A tryptophan on one of its helices marks the binding site of the DUF4031 domain-containing protein, the target of this series of antibody Fv variants. The structures and every gain or loss in binding came from computation, and none was checked by experiment.

Target sequence: MTVFIDDMYRYAIGQFRGMQMSHMIADTDAELHALATLIGMKHEWYQGDHYDVPVARRDQALVFGAVAVTWRQCGAMRRRRQVEGRCGAPEEAVRWYAGWRRAQKISTGET

Starting Fv: VH: QITLKESGPTLVKPTQTLTLTCTVSGFDRTLRKRHWIRQPPGKALEWLGVIWVFGFTSYNAAFMSRLTITKDNSKNQVVLTMNNMDPVDTATYYCARLKGGSYALLYWGQGTLVTVSS VL: DIQMTQSPSSLSASVGDRVTITCKASQDIDVYVAWYQQKPGKAPKLLIYDATTRETGVPDRFSGSGYGTDFTFTISSLQPEDIATYFCQQGVFGGVTFGQGTKLEIK

Computed backbone of the complex, before any changes:
């Protein structure tokens, strides 16, 4: 059972200045809240499926066992958890998401 | 299920400071980030900035020297302060919030037109 | 900076016509484009998010497609009540960026 944290912090850019953030997600809310507590995030900061983690706390999350993923993997894995109840493996994420989107297009295209 | 409402002055003189308040009601625990966006008459939407759940802010670079966004969780309010107003700042000002699990803005206030003139 | 380049800037069509509006992002935003309808004097109304997903209550004639940088919004059969300005939007990377808008008129 694993907690994941993305690389979105790299994309806080240019004219839209502010604190650099990453998304932290997990297979279960219990795991997510537990790691969030370890890195000093308050439970009330929970966004329903993730925490927004400032870059200053990202390294601490990795030390406590969060697995680094890309922002594309994170987006795909959030969808997979919504659909299947689990994030799945990061290396499968993009392929799973492409397949799910194709299935959705076939279904909606026929209606 | 949530409602956003902008309140504040509708007429401001040049050089004055604009203060607008976004009040949220319904099931919003004040723990979600709020955006400020404006629209000059007949023109495109302009993003001004956002305040995050724990008070962190991000601003559009074009406005950041004049712009402050703060929040008061006890009143479910987010406050926009914009200094040194100019007639070109005449616009409808909106507060908005993301759809959960998305980067899209689902919840918008009705907007308030702020006119900057002598 | 992510720029959203929307075209056309205005469009005139007849009731029943198929209408297509495009939006190009200056960098890859995956599926994370939204489309809005705005009528005069009103706040924008979300129609489509994540490129293809209709918001609750949005009629089936509104649809979206695209991935990466190139996105399309379609009204399959234009209705009189669809007179509005339409915008694309991204919010993935830091701030929020809107397209310049497409003013849609019925002839």
């Amino acid at each position: 059972m694993t907690v994941f944290i993305d690389d979105m912090y790299r994309y806080a850019i240019g004219q839209f200045r502010g604190m650099q953030m990453s998304h932290m997600i997990a297979d279960t809310d219990a795991e997510l809240h537990a790691l969030a507590t370890l890195i000093g995030m308050k439970h009330e900061w929970y966004q329903g499926d993730h925490y927004d983690v400032p870059v200053a706390r990202r390294d601490q999350a990795l030390v406590f066992g969060a697995v680094a993923v890309t922002w594309r993997q994170c987006g795909a894995m959030r969808r997979r958890r919504q659909v299947e109840g689990r994030c799945g493996a990061p290396e499968e994420a993009v392929r799973w998401y492409a397949g799910w989107r194709r299935a959705q297009k076939i279904s909606t295209g026929e209606t | 299920q949530i409602t956003l409402k902008e309140s504040g002055p509708t007429l401001v003189k040049p050089t004055q400071t604009l203060t607008l308040t976004c009040t949220v009601s319904g099931f919003d625990r004040t723990l979600r980030k709020r955006h400020w966006i404006r629209q000059p008459p007949g023109k495109a939407l302009e993003w001004l900035g956002v305040i995050w759940v724990f008070g962190f802010t991000s601003y559009n670079a074009a406005f950041m020297s004049r712009l402050t966004i703060t929040k008061d969780n006890s009143k479910n309010q987010v406050v926009l302060t914009m200094n040194n107003m100019d007639p070109v700042d005449t616009a409808t000002y909106y507060c908005a919030r993301l759809k959960g699990g998305s980067y899209a803005l689902l919840y918008w206030g009705q907007g308030t037109l702020v006119t900057v003139s002598s | 900076d992510i720029q959203m380049t929307q075209s056309p800037s205005s469009l005139s069509a007849s009731v029943g016509d198929r209408v297509t509006i495009t939006c190009k992002a200056s960098q890859d935003i995956d599926v994370y484009v939204a489309w809005y309808q705005q009528k005069p004097g009103k706040a924008p109304k979300l129609l489509i998010y994540d490129a293809t997903t209709r918001e609750t209550g949005v009629p089936d004639r509104f649809s979206g497609s695209g991935y990466g940088t190139d996105f399309t919004f379609t009204i399959s059969s234009l209705q009189p009540e669809d007179i509005a300005t339409y915008f694309c939007q991204q919010g993935v990377f830091g701030g929020v960026t809107f397209g310049q808008g497409t003013k849609l008129e019925i002839k």

Residues are numbered sequentially along each chain, not by an antibody scheme. At the start, the light chain gathered around that tryptophan, Trp71, and its neighbour Arg72, while the heavy chain covered target Met21, Trp45 and Gln47. Each variant was compared with its parent, the best design up to that point.

## Variant 1: W52G/Y32K

Heavy-chain W52G combined with light-chain Y32K made predicted binding far weaker. In the parent, heavy-chain Trp52 lay against target Met21 and Asp52, and light-chain Tyr32 against target Trp71. The variant could not be placed reliably on the target. Losing aromatic packing is a likely cause, but neither mutation was tested alone.

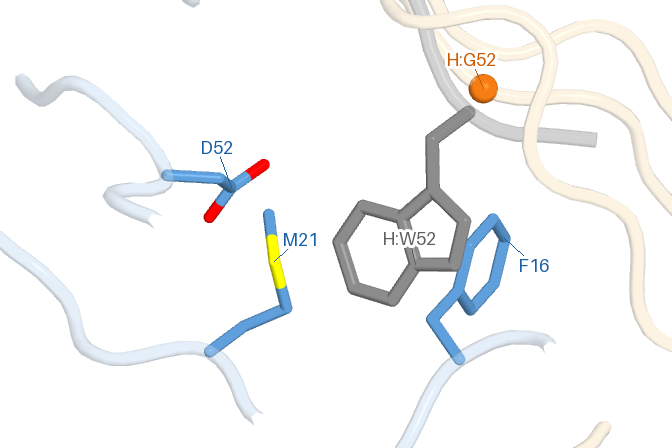
Heavy-chain W52G, with the old side chain in gray, the new in orange, and target Phe16, Met21 and Asp52 in blue. The close-ups each come from a single predicted structure, whose polar contacts are dashed; some don't hold up in repeat predictions, and the text doesn't count them.

## Variant 2: Y103H

Heavy-chain Y103H left predicted binding about the same, and the parent was kept. This CDR-H3 tyrosine had rested on target His23, which the smaller histidine only grazed. Heavy-chain Phe56 meanwhile gained contact with target Pro54, possibly offsetting the loss.

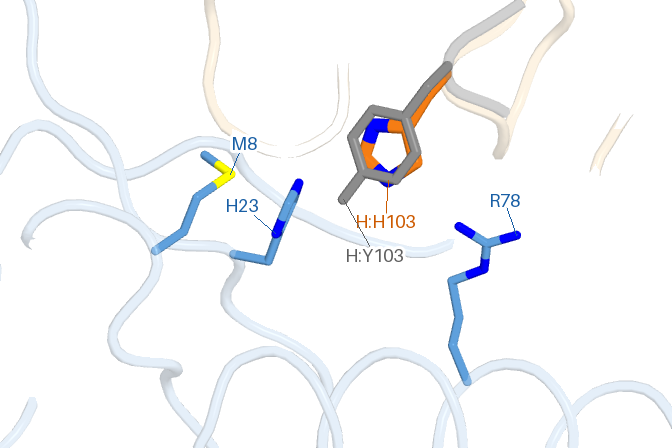
Heavy-chain Y103H beside target Met8, His23 and Arg78.

## Variant 3: D30S

With light-chain D30S, the Fv was predicted to bind far worse. The CDR-L1 aspartate had packed against target Trp71 and formed a salt bridge with Arg72, and no dependable binding arrangement emerged without it. A neutral serine cannot make that bridge, which suggests the charge mattered.

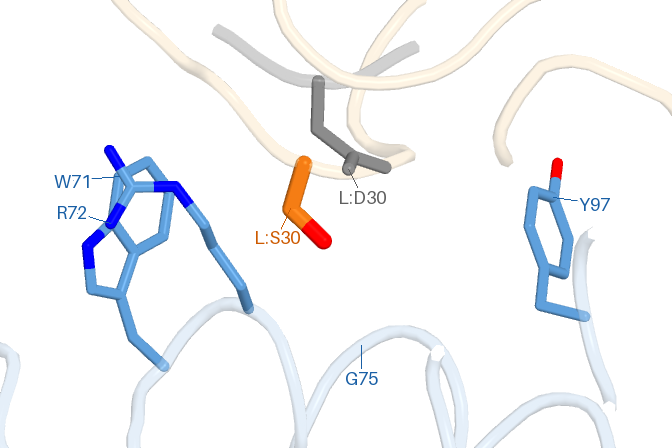
Light-chain D30S with target Trp71, Arg72, Gly75 and Tyr97.

## Variant 4: V53A

Heavy-chain V53A strengthened predicted binding and was carried forward. Alanine kept this CDR-H2 position in contact with target Trp45. Elsewhere in the heavy chain, Lys33 gained a backbone hydrogen bond to target Gln47, Trp52 a hydrogen bond to target Asp52, and Phe56 packing against target Pro54. The smaller side chain may have let the surrounding loops settle closer.

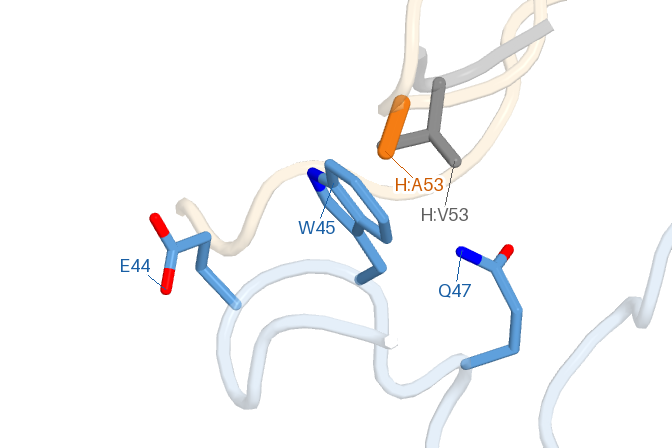
Heavy-chain V53A near target Glu44, Trp45 and Gln47.

## Variant 5: Y103F

Heavy-chain Y103F was predicted to bind worse than the new parent. Phenylalanine stayed on target His23 and also reached Met8, but heavy-chain Lys33 lost its backbone hydrogen bond to target Gln47. Since histidine had been tolerated, this position may prefer a ring with a polar group.

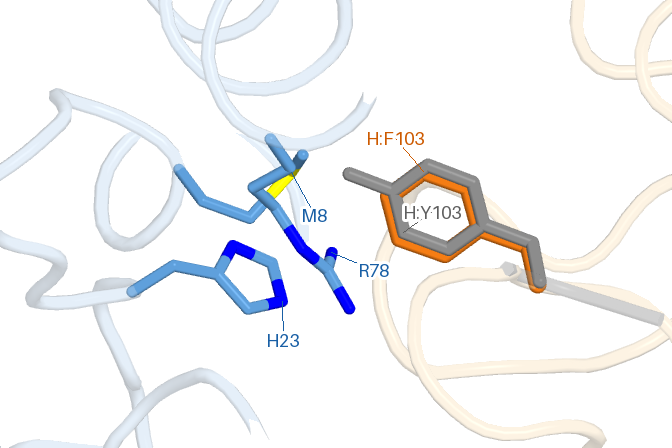
Heavy-chain Y103F with target Met8, His23 and Arg78.

## Variant 6: G100I

Heavy-chain G100I gave stronger predicted binding and joined V53A in the parent. The CDR-H3 glycine had hardly reached target Gln82. Isoleucine made a backbone hydrogen bond to that residue and lay against Gly48 and Asp49 in a target loop, apparently filling space that glycine had left empty.

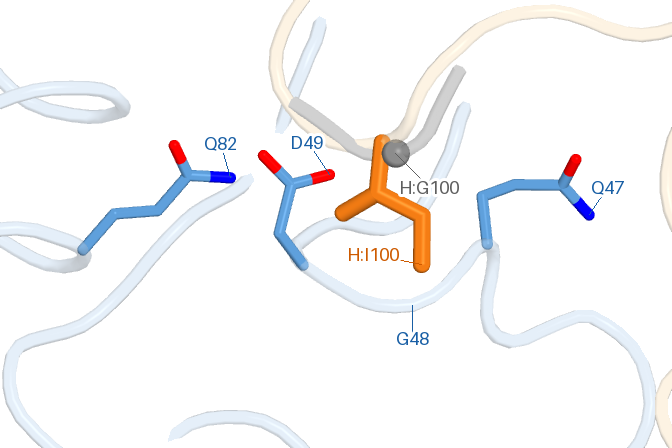
Heavy-chain G100I among target Gln47, Gly48, Asp49 and Gln82.

## Variant 7: D28N

After light-chain D28N, predicted binding was far weaker. The CDR-L1 aspartate had formed a salt bridge with target Arg72, whereas asparagine merely brushed Trp71. The two side chains are almost the same size, so the lost negative charge is the likeliest explanation, as with D30S.

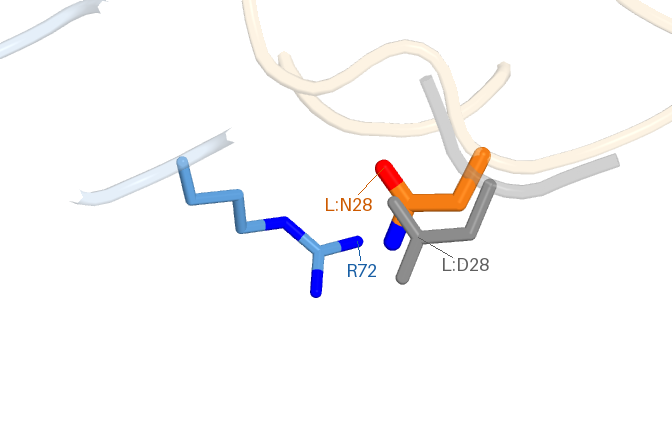
Light-chain D28N beside target Arg72.

## Variant 8: T53L/V92Y

Light-chain T53L/V92Y weakened predicted binding and was set aside. In CDR-L2, Thr53 had only skimmed target Trp100, while leucine packed against Trp100 and Gln104. In CDR-L3, Tyr92 kept valine's contact with target Trp71 and added a hydrogen bond to its backbone. These apparent gains do not explain the result, and this pair alone could not show which mutation was responsible.

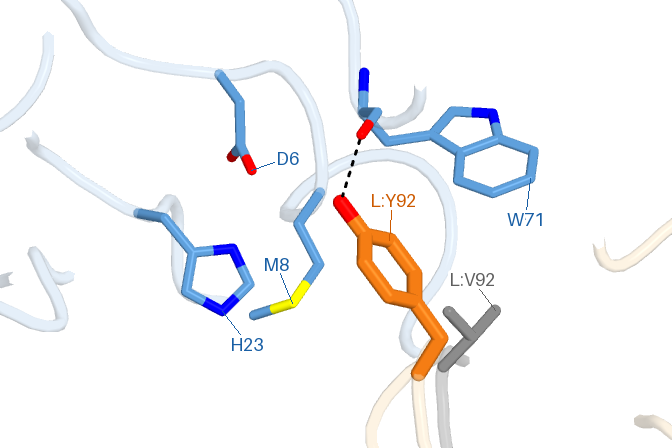
Light-chain V92Y with target Asp6, Met8, His23 and Trp71.

## Variant 9: T52S/T53L

The light-chain T52S/T53L variant was predicted to bind better and became the parent. Position 52 remained at the fringe of target Arg101, but Leu53 spread across target Tyr97, Trp100, Arg101 and Gln104. Heavy-chain Phe56 lost contact with target Pro54.

Leucine suits a helical face of aromatic rings and long side chains, so it plausibly supplied the gain, although it was never tested alone. The comparison also points to V92Y as the probable liability in the previous variant.

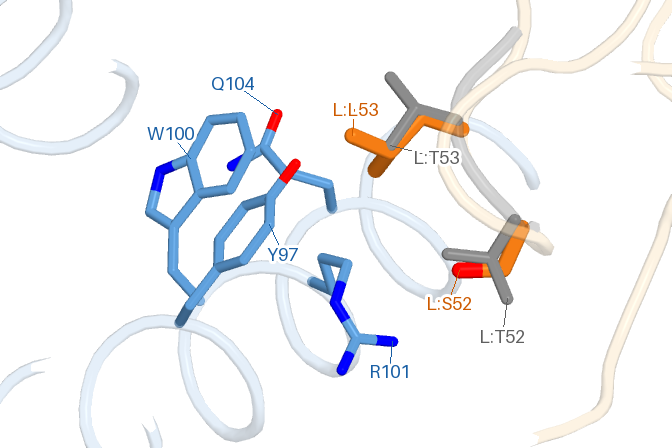
Light-chain T52S/T53L facing target Tyr97, Trp100, Arg101 and Gln104.

## Variant 10: V96I

Light-chain V96I made no appreciable difference to predicted binding and was not retained. The CDR-L3 valine had only glanced off target Phe16, and isoleucine made no lasting contact, as might be expected at the edge of an interface.

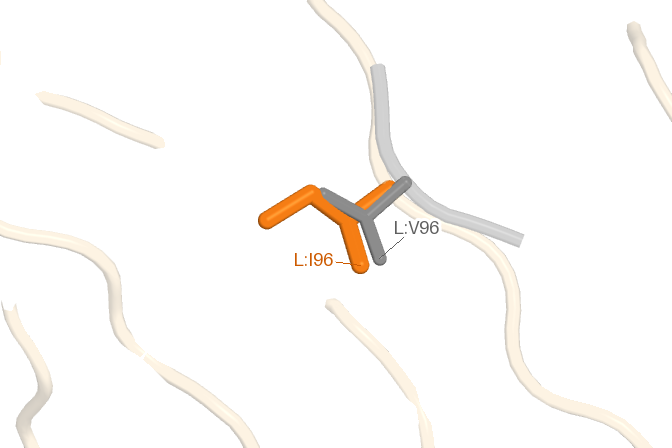
Light-chain V96I, with no target residue near enough to be drawn.

## Variant 11: Y103F

Heavy-chain Y103F, now made in the updated parent, again weakened predicted binding. The ring still rested on target His23, but light-chain Phe93 lost its contact with target Met8. The repeated result supports a role for the tyrosine hydroxyl, though no hydrogen bond from it was seen.

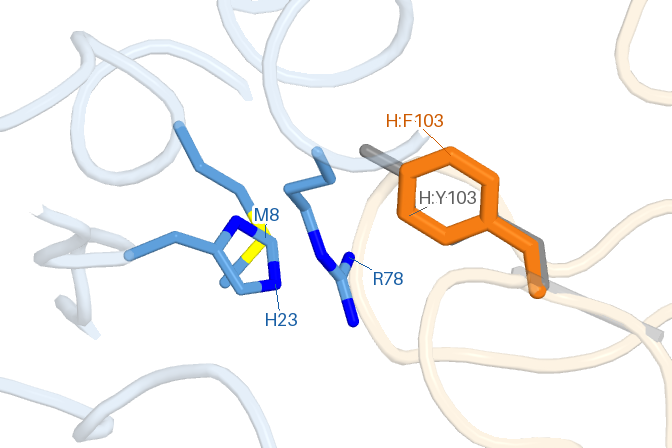
Heavy-chain Y103F near target Met8, His23 and Arg78.

## Variant 12: L53I/G95S

Light-chain L53I/G95S was predicted to bind about as well as the parent, which stayed in place. Ile53 held on to target Tyr97 and Trp100 but gave up Arg101 and Gln104. Position 95 traded a faint contact with target Phe16 for one with Ile13. Unless the mutations offset each other, covering the aromatic rings may be the main job of position 53.

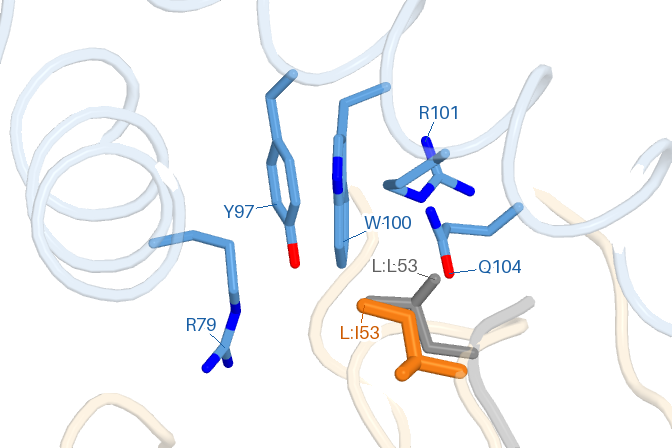
Light-chain L53I with target Arg79, Tyr97, Trp100, Arg101 and Gln104.

## Variant 13: S102E/F93L

Pairing heavy-chain S102E with light-chain F93L led to weaker predicted binding. Glu102 formed a salt bridge with target Arg79, which serine had scarcely reached, while Leu93 kept target Tyr11 and Trp71 but lost Met8. Backbone hydrogen bonds from heavy-chain Ile100 to target Gln82 and from heavy-chain Gly101 to target Arg79 disappeared, as did the packing of light-chain Leu53 against target Tyr97. The new bridge apparently did not repay these losses, which cannot be assigned to either mutation alone.

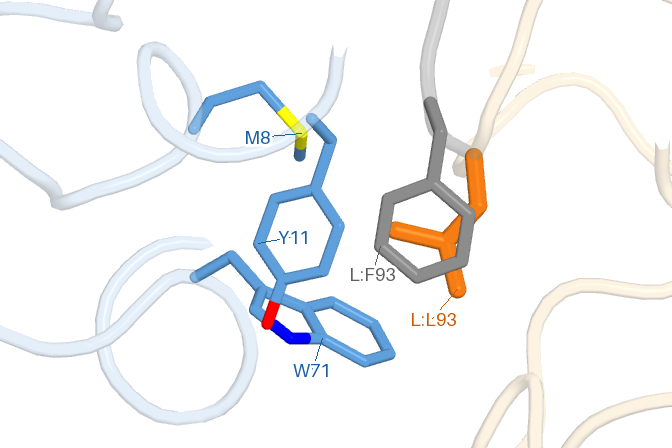
Light-chain F93L beside target Met8, Tyr11 and Trp71.

## Variant 14: F56M

With heavy-chain F56M, predicted binding was essentially unchanged, so phenylalanine stayed. This CDR-H2 position switched its contact from target Met19 to Met21, seemingly an even exchange of hydrophobic partners.

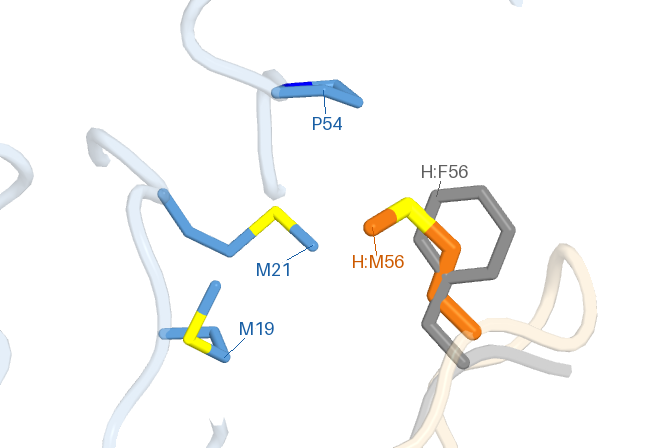
Heavy-chain F56M near target Met19, Met21 and Pro54.

## Variant 15: K33R

Heavy-chain K33R was predicted to bind worse. Arginine preserved the CDR-H1 lysine's backbone hydrogen bond to target Gln47 and salt bridge with Asp52, and added hydrogen bonds to target His23 and His50. The contacts do not account for the decline, though burying a bulkier charged group may have carried a cost.

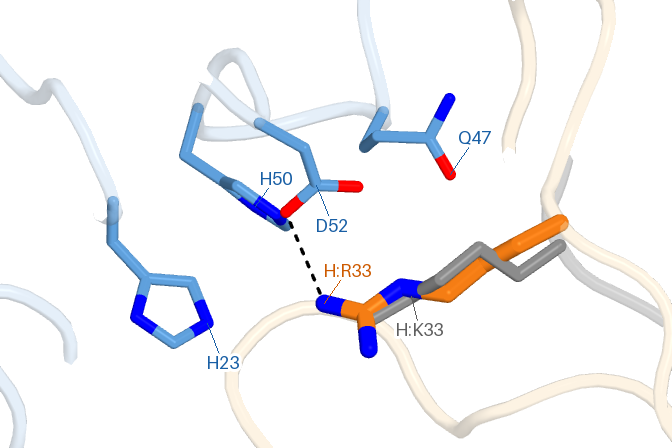
Heavy-chain K33R among target His23, Gln47, His50 and Asp52.

## Variant 16: F54Y/Y59S

Heavy-chain F54Y/Y59S, both in CDR-H2, left predicted binding level and was not adopted. Tyr54 kept phenylalanine's packing against target Met21, Met41, Trp45 and Pro54, but not Asp52. Position 59 stayed marginal to target Gln15, and heavy-chain Lys33 gained packing against target Gln47. Either aromatic ring seemed able to cover this hydrophobic patch.

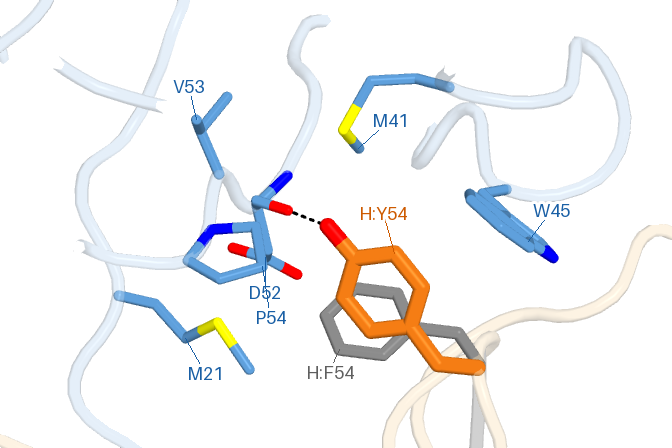
Heavy-chain F54Y with target Met21, Met41, Trp45, Asp52, Val53 and Pro54.

## Variant 17: G95D

Light-chain G95D had no clear effect on predicted binding, and glycine was kept. Aspartate lay against target Phe16, which the CDR-L3 glycine had only grazed, but a carboxylate probably gains little from a nonpolar ring.

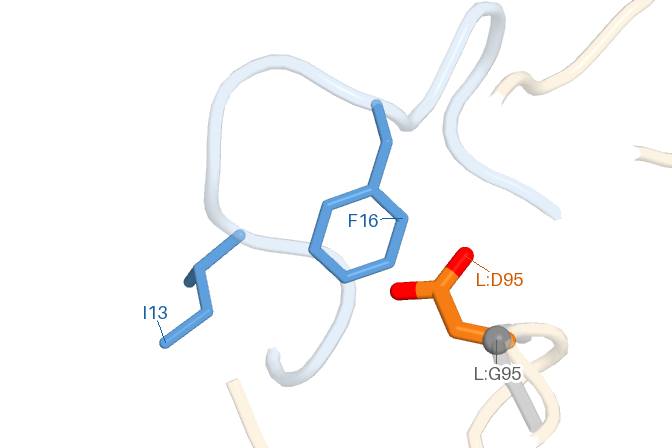
Light-chain G95D beside target Ile13 and Phe16.

## Variant 18: G95A

Light-chain G95A was predicted to bind much like the parent and was not taken up. Alanine also turned glycine's faint contact with target Phe16 into packing. With charged and nonpolar side chains faring alike, this contact appeared to contribute little.

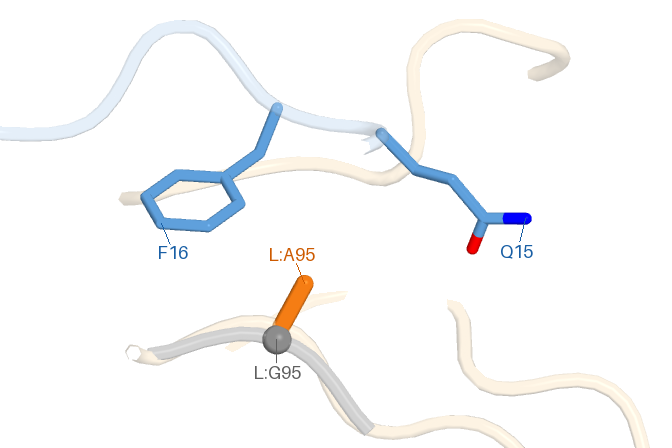
Light-chain G95A near target Gln15 and Phe16.

## The final design and the target's preferences

The best design was variant 9, carrying heavy-chain V53A/G100I and light-chain T52S/T53L. Its predicted binding was far stronger than that of the starting Fv, and its interface was modelled with confidence.

Final Fv: VH: QITLKESGPTLVKPTQTLTLTCTVSGFDRTLRKRHWIRQPPGKALEWLGVIWAFGFTSYNAAFMSRLTITKDNSKNQVVLTMNNMDPVDTATYYCARLKIGSYALLYWGQGTLVTVSS VL: DIQMTQSPSSLSASVGDRVTITCKASQDIDVYVAWYQQKPGKAPKLLIYDASLRETGVPDRFSGSGYGTDFTFTISSLQPEDIATYFCQQGVFGGVTFGQGTKLEIK

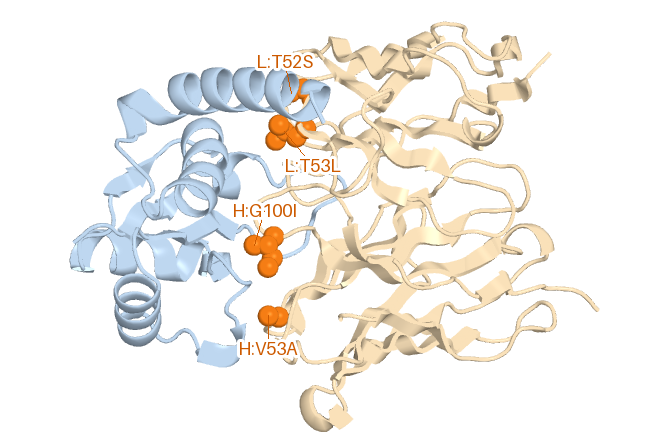
The whole final complex, with the target in pale blue, the Fv in pale orange and side chains that differ from the start as orange spheres.

In the light chain, the predictions favor aspartates at both 28 and 30 to pair with target Arg72, and an aliphatic side chain at 53, leucine or probably isoleucine, over target Tyr97 and Trp100. They support keeping light-chain Tyr32, Val92 and Phe93 around target Trp71, although each was changed only alongside another mutation. Light-chain Asp50 formed a salt bridge with target Arg79 but was never varied.

In the heavy chain, the predictions favor a small residue at 53 against target Trp45, isoleucine over glycine at 100 beside target Gly48 and Asp49, lysine at 33 for target Asp52, and a polar ring at 103 near target His23. Heavy-chain Trp52 and Phe54 provided aromatic cover around target Met21, while position 56 accepted either phenylalanine or methionine.

The changes to avoid, by these predictions, are neutralizing either light-chain aspartate facing target Arg72, removing heavy-chain Trp52 and light-chain Tyr32 together, heavy-chain Y103F or K33R, and probably light-chain V92Y. Light-chain positions 95 and 96 offered little to gain, and an added hydrogen bond or salt bridge did not by itself mean stronger predicted binding.